# Fitting an antibody to a charged helical surface

How do you grip a surface where acidic and basic side chains crowd around a few hydrophobic ones? A binder must pair charges without clashing with their neighbours, and cover greasy patches without stranding polar groups. Here that surface belongs to a response regulator transcription factor from Flavobacteriaceae, and the binder is an antibody Fv.

Target sequence: MKHSVVIVDDHVIFSQALTSLINTFENFEVIYTCKNGIDLMDKLKFEKNIPDVILMDTNMPQMNGFESMKWISNNHPDLKVLALSLEESEYAIIKMLKAGAKGYLLKDIEKTELETALNELINSGFYHSSNVTKVLIKSVMNEEPEINLKDNEIKFMQLACSEMTYKEIADTMCLSPKTIDGYRDTLFEKLNVKNRTGLVIYAIKNKFFAV

Starting antibody: VH: EVQLQESGPSLVKPSQTLSLTCSVTGDSLSNNAWSWIRKFPGNKLEYMGYIRYSGTTLYHPSLKSRISITRDTSKNQYYLQLNSVTTEDTATYYCASYGLDVWGAGTTVTVSS VL: DIVLTQSPATLSVTPGDSVSLSCRASQSIYSVLHWYQQKSHESPRLLIKYASRLESGIPSRFSGSGSGTDFTLSINSVETEDFGMYFCQQEYQAPVTFGGGTKLEIK

Folding the sequences together gives this model.
């Protein structure tokens, strides 16, 4: 019996290639693709369109994979979703699994590993690669994720999402300008961002600042 | 053309169970998920929950302890049961498709002694 | 629960006027907001899905915009059949919730 698969990804060539690949698997068949979370929501309004498995890109316009996963967990809690991503950060992995994803795959996954992941998902309800397993073990053992933000670093980042100069931020926080320079440099390194614009984008993407 | 029609009592006494039926024509229950919505006096709408063909249900958290949505595929009908009603359950009750693009005409239920 | 706040509660206009109805969400719902019209003694009718996608059969004088927390339904050149109640609804996060409604009435 073939299990139905749906692909949610805004990259047409990748979706077509992945469809062709999955359709070579003995036990799986792609029944349709969606370009974003909204297209998926529309399809899922009809019972005939509900698949056994969803492969969902984490980075999509309008409604990204994380927000789509939250919606699925609340509205279709029995659907099995594997996240697909170019991104391998521990934060991204933990975020998607906590939202309800049953596994997290990199888009460069080999054919045989993808087939294994789909079979394990059907048979056991989860698939975790060795890398994802390591991330989960670190989280359980109270090892801090690679990105650990102190209260004052968060406060600085939030204030940096304004038109304030660094001197004005220092005055607001009642700290020296040198201390603020230290927070900035630390955050640039911790968050792998190159400038204030990158820091602001990070803060908005990760909901440290609401727009 | 899909059509939905609610039926049931227009008056229910407090502490009793409200039971409504939605009859679906022009489509099979197996082709969609099906919802109940109510509109209170004062125009407040509340989504009560849905049922899928598989029998899986999702209920509004405030109603979870007293609501039941069931179906009979042989009759192409689905049902609302709301236990232990109070006057606060007085409303117009609608059945609708899951996407809320097709609605029944609505039936007004008054909870009064 | 995500609260949808509609304003104004009542909007009195003359046919031919253009109007805008507001819906504000208590948290981001991205674009997962829908608009309904309900006339007296009728069931609700879906007008717009996902903030801006006009439903088939709905006149082009209706349009929607917004994302995140702030959404607008616009009616260009209101016609007499447009008077009634308008509701916004989100389905981003369970439970599904509706706004309190805006009554569009003749001046």
């Amino acid at each position: 019996m073939k299990h139905s698969v749906v692909i949610v990804d805004d990259h047409v060539i990748f979706s077509q290639a992945l469809t062709s690949l999955i359709n070579t698997f003995e036990n799986f068949e792609v029944i349709y693709t969606c370009k974003n979370g909204i297209d998926l929501m529309d399809k899922l309004k009809f019972e005939k369109n509900i698949p056994d498995v969803i492969l969902m890109d984490t980075n999509m316009p309008q409604m990204n994979g994380f927000e789509s996963m939250k919606w699925i967990s609340n509205n279709h809690p029995d659907l099995k979703v594997l996240a697909l991503s170019l991104e391998e950060s521990e934060y991204a992995i933990i975020k998607m699994l906590k939202a309800g994803a049953k596994g997290y795959l990199l888009k460069d996954i080999e054919k045989t590993e993808l087939e294994t992941a789909l079979n394990e998902l059907i048979n056991s309800g989860f698939y975790h690669s060795s890398n994802v397993t390591k991330v989960l073990i670190k989280s359980v053992m109270n090892e801090e994720p690679e990105i650990n933000l102190k209260d004052n670093e968060i406060k600085f980042m939030q204030l940096a999402c304004s038109e304030m100069t660094y001197k004005e931020i220092a005055d607001t926080m009642c700290l020296s300008p040198k201390t603020i320079d230290g927070y900035r440099d630390t955050l640039f390194e911790k968050l792998n961002v190159k400038n204030r614009t990158g820091l602001v984008i990070y803060a908005i993407k990760n909901k440290f600042f609401a727009v | 053309e899909v059509q939905l029609q609610e039926s049931g009592p227009s008056l229910v006494k407090p502490s009793q169970t409200l039971s409504l039926t939605c009859s679906v024509t022009g489509d099979s229950l197996s082709n969609n998920a099906w919802s109940w919505i109510r509109k209170f006096p004062g125009n407040k709408l509340e989504y009560m929950g849905y049922i899928r063909y598989s029998g899986t249900t999702l209920y509004h958290p405030s109603l979870k302890s007293r609501i039941s949505i069931t179906r009979d595929t042989s009759k192409n009908q689905y049902y609302l049961q709301l236990n232990s009603v109070t006057t606060e359950d007085t409303a117009t009750y609608y059945c609708a498709s899951y996407g809320l693009d097709v609605w029944g005409a609505g039936t007004t239920v008054t909870v009064s002694s | 629960d995500i609260v949808l706040t509609q304003s104004p509660a009542t909007l009195s206009v003359t046919p031919g006027d253009s109007v805008s109805l507001s819906c504000r969400a208590s948290q981001s719902i991205y674009s997962v907001l829908h608009w309904y019209q309900q006339k007296s003694h009728e069931s609700p009718r879906l007008l717009i899905k996902y903030a801006s996608r006009l439903e088939s059969g709905i006149p082009s004088r209706f349009s929607g915009s917004g994302s995140g927390t702030d959404f607008t339904l616009s009616i260009n050149s209101v016609e007499t059949e447009d008077f009634g109640m308008y509701f916004c609804q989100q389905e981003y996060q369970a439970p599904v919730t509706f706004g309190g409604g805006t009554k569009l009435e003749i001046k």

All structures and binding effects are computed, not measured, and may be mistaken. Numbering runs sequentially along each chain. Antibody residues are labelled heavy-chain or light-chain, and unlabelled residues are the target's. Each trial modifies the baseline, the best design so far.

## The heavy chain at E47

At the start, the heavy chain meets K45, E47, N75 and H76, while the light chain reaches I38, D39, M41, D42, M63, E67 and W71.

Trial 1 makes heavy-chain Y53R, which is predicted to help binding. Like the tyrosine, the arginine packs against E47 and hydrogen-bonds to it through its own backbone. Neighbouring heavy-chain R52 gains a salt bridge to E47, while light-chain Y92 loses a hydrogen bond to the E67 backbone. Extra positive charge plausibly suits this acidic spot. The variant becomes the baseline.

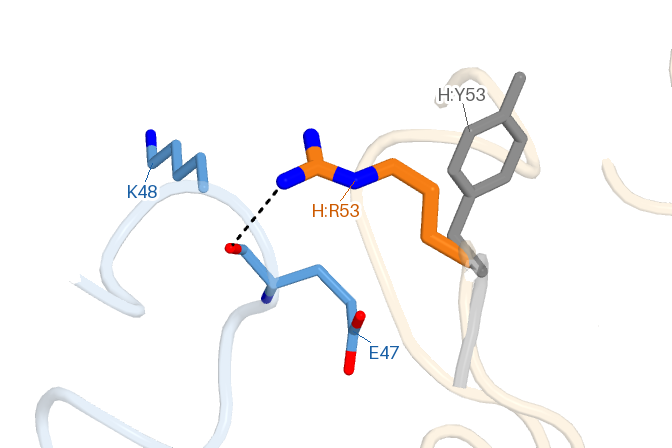
Heavy-chain Y53R beside E47 and K48, with the old side chain gray, the new one orange and target residues blue. These views use one predicted model apiece and draw its polar contacts as dashes; the text counts only contacts that most of the models share.

## CDR-L3 around W71 and N74

Trial 2 tests light-chain Q93E. By the model's reckoning, it binds about as well as the baseline. Either side chain only grazes N74, so the new charge has no evident partner. The baseline stands.

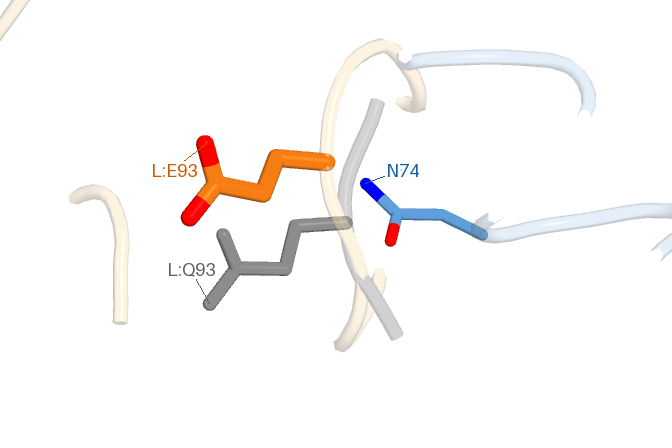
Light-chain Q93E beside N74.

In trial 3, think of light-chain E91W as roughly neutral for predicted binding. The glutamate's salt bridge to K45 goes, a hydrogen bond to N75 appears, and the backbone bond to W71 stays. Light-chain K49 also sits near the like charge of K45. Gains and losses may cancel, and the baseline is unchanged.

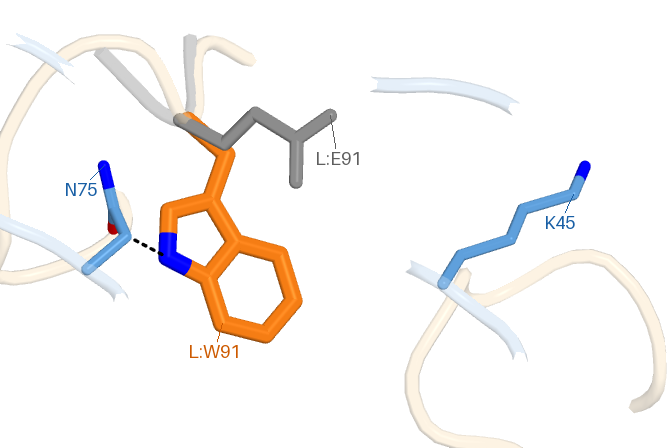
Light-chain E91W with K45 and N75.

Trial 4, light-chain P95V, leaves predicted affinity about as it is. Neither residue makes lasting contact with the target. Heavy-chain N31 gains a backbone-to-backbone hydrogen bond with E47, but the variant is not adopted.

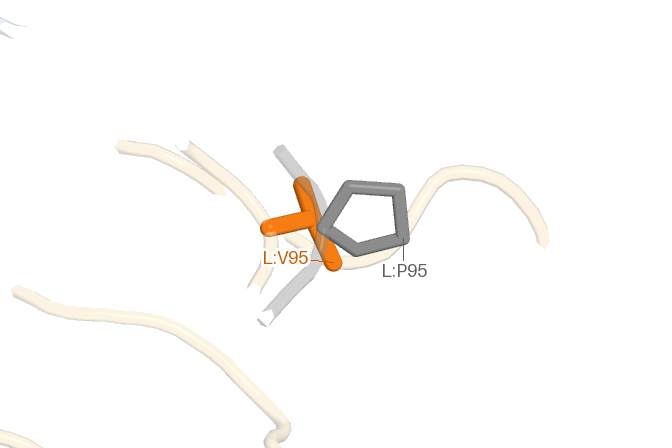
Light-chain P95V, with no target residue close enough to draw.

Trial 5 combines light-chain E91W, Q93E and P95V, and the model suggests that this helps binding. Light-chain W91 keeps the backbone bond to W71, E93 skims N74 and N75, and V95 stays clear. K45 loses its light-chain salt bridge and lies near light-chain K49, but now pairs with heavy-chain D101. The heavy-chain N31 bond to E47 also appears.

Giving K45 a replacement partner may be why substitutions that look neutral separately help together. All three enter the baseline.

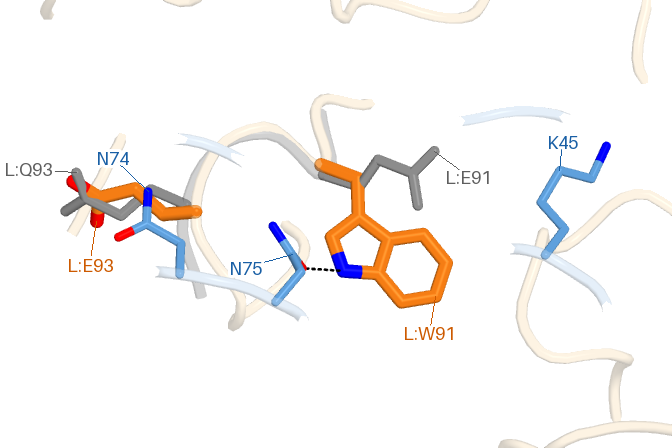
Light-chain E91W and Q93E with K45, N74 and N75.

## The charged flanks and the aromatic centre

Trial 6 brings heavy-chain S30K together with light-chain R53F and W91L. The variant is modelled as a far weaker binder and is dropped. The lysine loses the serine's faint contact with E47, and the leucine keeps the backbone bond to W71. The phenylalanine gives up the arginine's salt bridge to D39 and most of its packing on I38. That is the likeliest cost, though it is not tested alone.

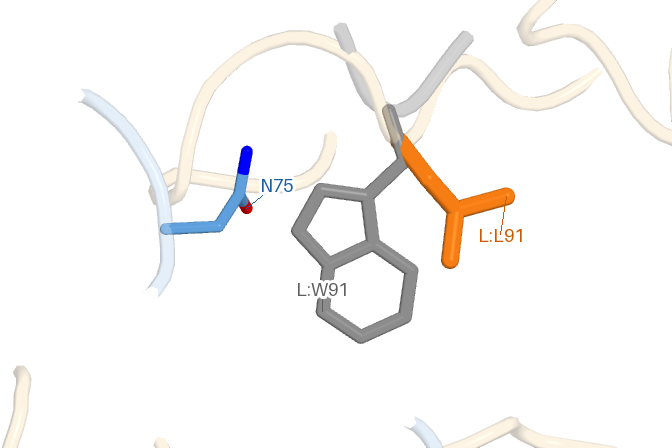
Light-chain W91L beside N75.

Trial 7 joins heavy-chain A33G and G99T with light-chain Y92K, a large predicted downgrade. The old heavy-chain residues only brush E47 and K45. The tyrosine, however, packs against M63, K70 and W71, bonds to the E67 backbone, and uses its own backbone to reach N74 and N75. Lysine may replace that ring poorly, but the variant has no reliable modelled arrangement to inspect. It is discarded.

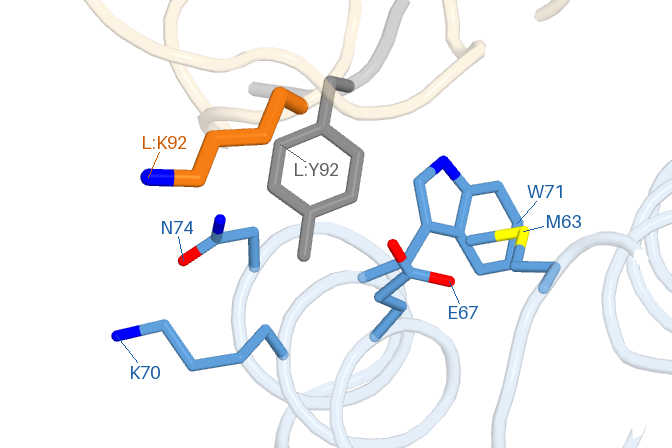
Light-chain Y92K with M63, E67, K70, W71 and N74.

In trial 8, heavy-chain S30D, R52L and D101S sharply weaken predicted affinity. Again the complex cannot be placed with confidence. Leucine and serine cannot reproduce the salt bridges to E47 and K45, and the arginine's hydrogen bonds to H76 and the N75 backbone go with it. The aspartate also adds negative charge near E47. Any of these could contribute, and none is kept.

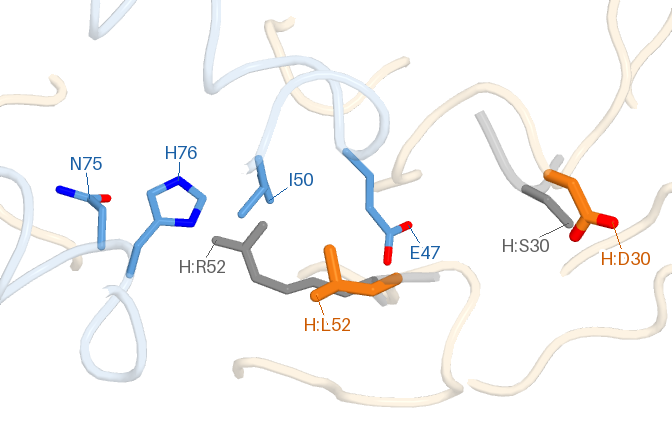
Heavy-chain R52L and S30D with E47, I50, N75 and H76.

Trial 9 tries heavy-chain R53N and Y98I with light-chain K49Y, and is predicted to hurt binding badly. The asparagine preserves the contacts with E47 but lacks the charge. The isoleucine hardly reaches K45, where the ring used to pack. The new light-chain tyrosine removes a like-charge pairing with K45 but also the salt bridge to D42. The losses apparently outweigh that relief, and the baseline stays.

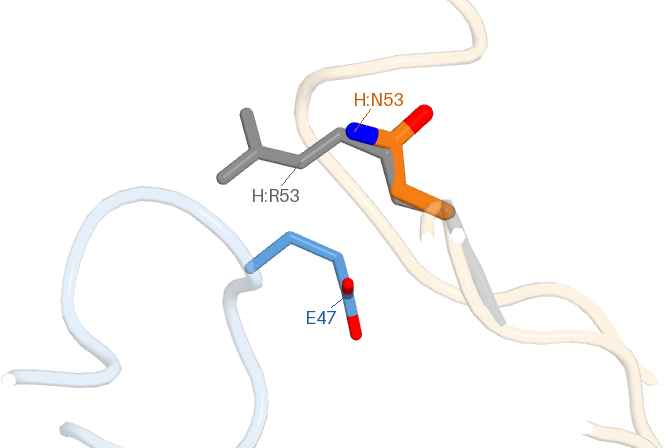
Heavy-chain R53N beside E47.

Trial 10 makes heavy-chain A33M and D101E plus light-chain Y30W, giving a weaker binder in the model. The methionine packs against K45, E47 and I50, the glutamate keeps the K45 salt bridge, and the tryptophan still rests on E67. More packing appears at F46 and W71. Yet heavy-chain R52 loses its bond to the N75 backbone, and light-chain Y92 comes off W71. Added bulk may displace useful contacts, and the set is dropped.

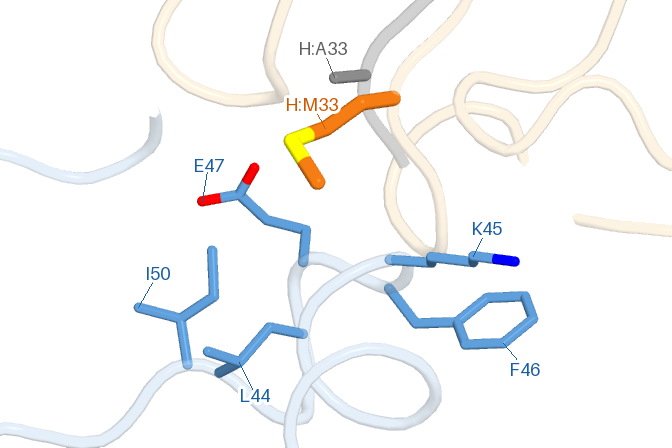
Heavy-chain A33M with L44, K45, F46, E47 and I50.

Trial 11, light-chain Y92D alone, is a steep computed downgrade. The aspartate merely grazes W71, N74 and N75, losing the tyrosine's packing and hydrogen bonds, and light-chain V32 loses its packing on M63. A short, charged side chain probably cannot cover this partly hydrophobic patch, and it may be repelled by E67. The tyrosine stays.

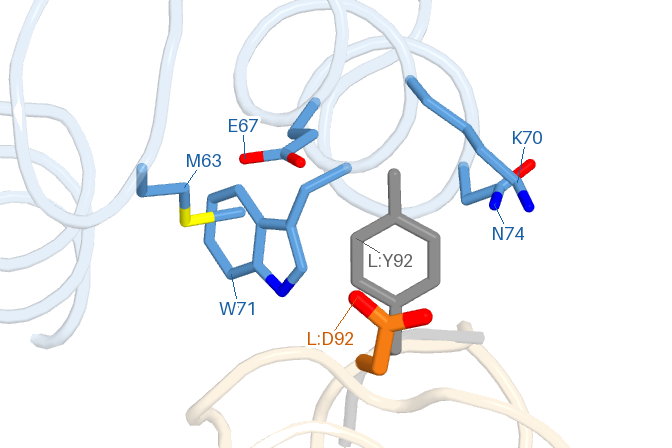
Light-chain Y92D with M63, E67, K70, W71 and N74.

## The rim from F46 to N75

In trial 12, heavy-chain S30R and R53Y with light-chain A94R greatly reduce predicted affinity. The light-chain arginine gains packing on N74, while heavy-chain R30 still only brushes E47. Heavy-chain positions 31 and 53 both lose backbone bonds to E47, and heavy-chain R52 loses its bond to N75. Added positive charge evidently does not offset this disturbance, and the baseline holds.

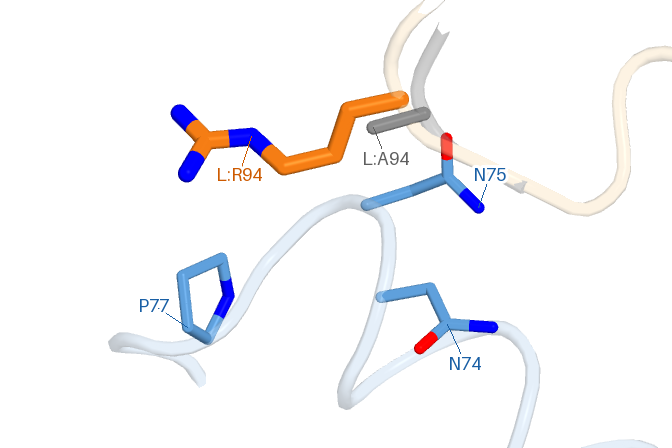
Light-chain A94R with N74, N75 and P77.

Trial 13 combines heavy-chain N31Y and A33F with light-chain Y30R, and is expected to harm binding severely. The new rings pack on F46, N75 and H76, and the arginine adds a salt bridge to E67. But the bonds from heavy-chain N31 and R52 to the target backbone vanish, as does light-chain packing by V32 on M63 and Y92 on W71. As in trial 10, bulk at heavy-chain 33 may shift the fit. Nothing is carried forward.

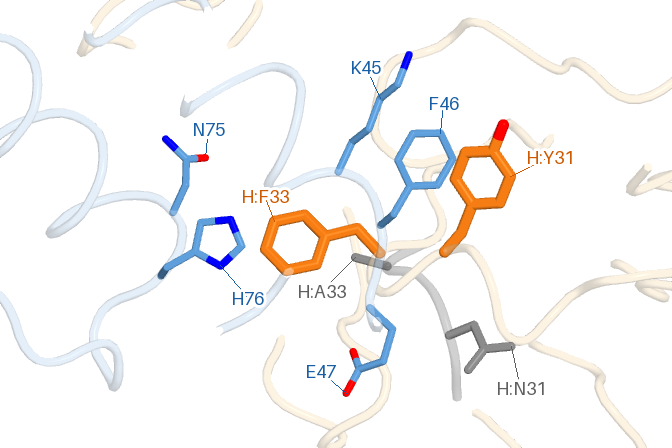
Heavy-chain N31Y and A33F with K45, F46, E47, N75 and H76, the old binder overlaid on the new pose.

Trial 14 makes heavy-chain S30G and N32Y with light-chain Y92F, and the model rates it a stronger binder. The glycine, like the serine, scarcely meets E47. The new tyrosine packs on F46, which the asparagine only skimmed. The phenylalanine gives up M63 and the E67 hydrogen bond but retains K70, W71 and the backbone bonds to N74 and N75. Heavy-chain Y98 gains a hydrogen bond to H76, and heavy-chain D101 packs on K45.

Covering F46 while preserving the central ring is a plausible explanation, though no substitution is isolated. All three join the baseline.

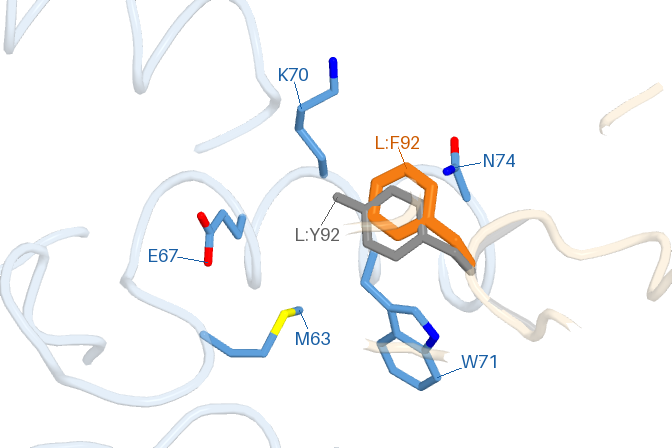
Light-chain Y92F with M63, E67, K70, W71 and N74.

Trial 15, the light-chain reversion E93Q, looks neutral for predicted binding. Both residues only graze N74 and N75, so charge here seems to matter little, as in trial 2. The glutamate stays.

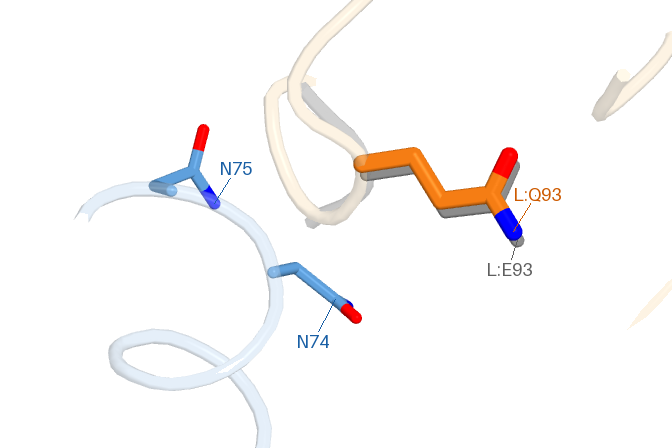
Light-chain E93Q beside N74 and N75.

## The light chain at I38 and D42

In trial 16, heavy-chain G99A with light-chain S31P and K49Y markedly weakens predicted affinity. The alanine and proline turn faint contacts into packing on K45 and I38, but the D42 salt bridge disappears. So do hydrogen bonds from heavy-chain N31 and R53 to E47, and from heavy-chain Y98 to H76. The shared substitution with trial 9 casts suspicion on light-chain K49Y without proving its role. The set is discarded.

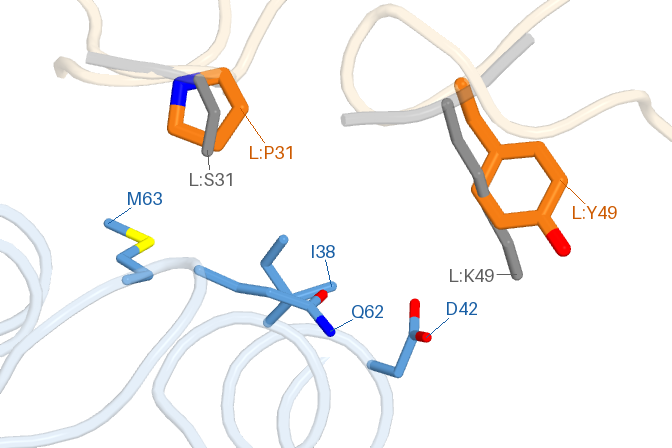
Light-chain S31P and K49Y with I38, D42, Q62 and M63.

## The whole interface

The best design comes from trial 14. It carries heavy-chain S30G, N32Y and Y53R, and light-chain E91W, Y92F, Q93E and P95V. It is predicted to bind far better than the start, with a confidently modelled interface.

Final antibody: VH: EVQLQESGPSLVKPSQTLSLTCSVTGDSLGNYAWSWIRKFPGNKLEYMGYIRRSGTTLYHPSLKSRISITRDTSKNQYYLQLNSVTTEDTATYYCASYGLDVWGAGTTVTVSS VL: DIVLTQSPATLSVTPGDSVSLSCRASQSIYSVLHWYQQKSHESPRLLIKYASRLESGIPSRFSGSGSGTDFTLSINSVETEDFGMYFCQQWFEAVVTFGGGTKLEIK

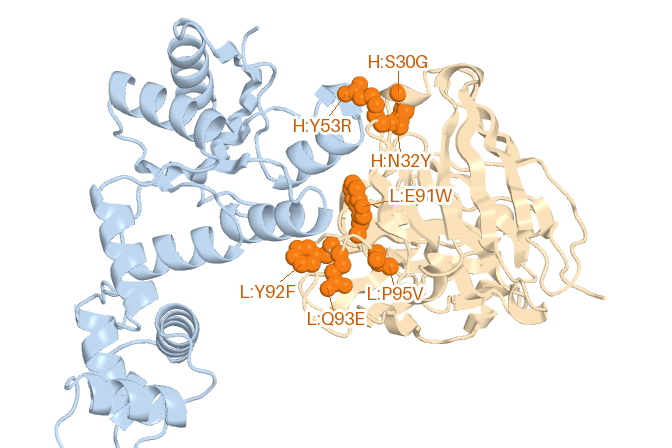
The final complex, with the target pale blue, the binder pale orange and side chains that differ from the start as orange spheres.

The predictions favor matching each charge locally: heavy-chain R52 and R53 at E47, heavy-chain D101 at K45, and light-chain K49 and R53 at D42 and D39. Around these, they favor aromatic rings: heavy-chain Y32 on F46, heavy-chain Y98 on K45, light-chain Y50 on I38, M41 and D42, and light-chain W91 and F92 on W71. Light-chain 93 and 95 appear tolerant of the changes tried.

The clearest thing to avoid is trading the ring at light-chain 92 for aspartate. With less certainty, since these changes come in groups, the predictions also disfavor bulk at heavy-chain 33, removing the salt bridges on either flank, and adding packing at the expense of the hydrogen bonds to E47 and N75.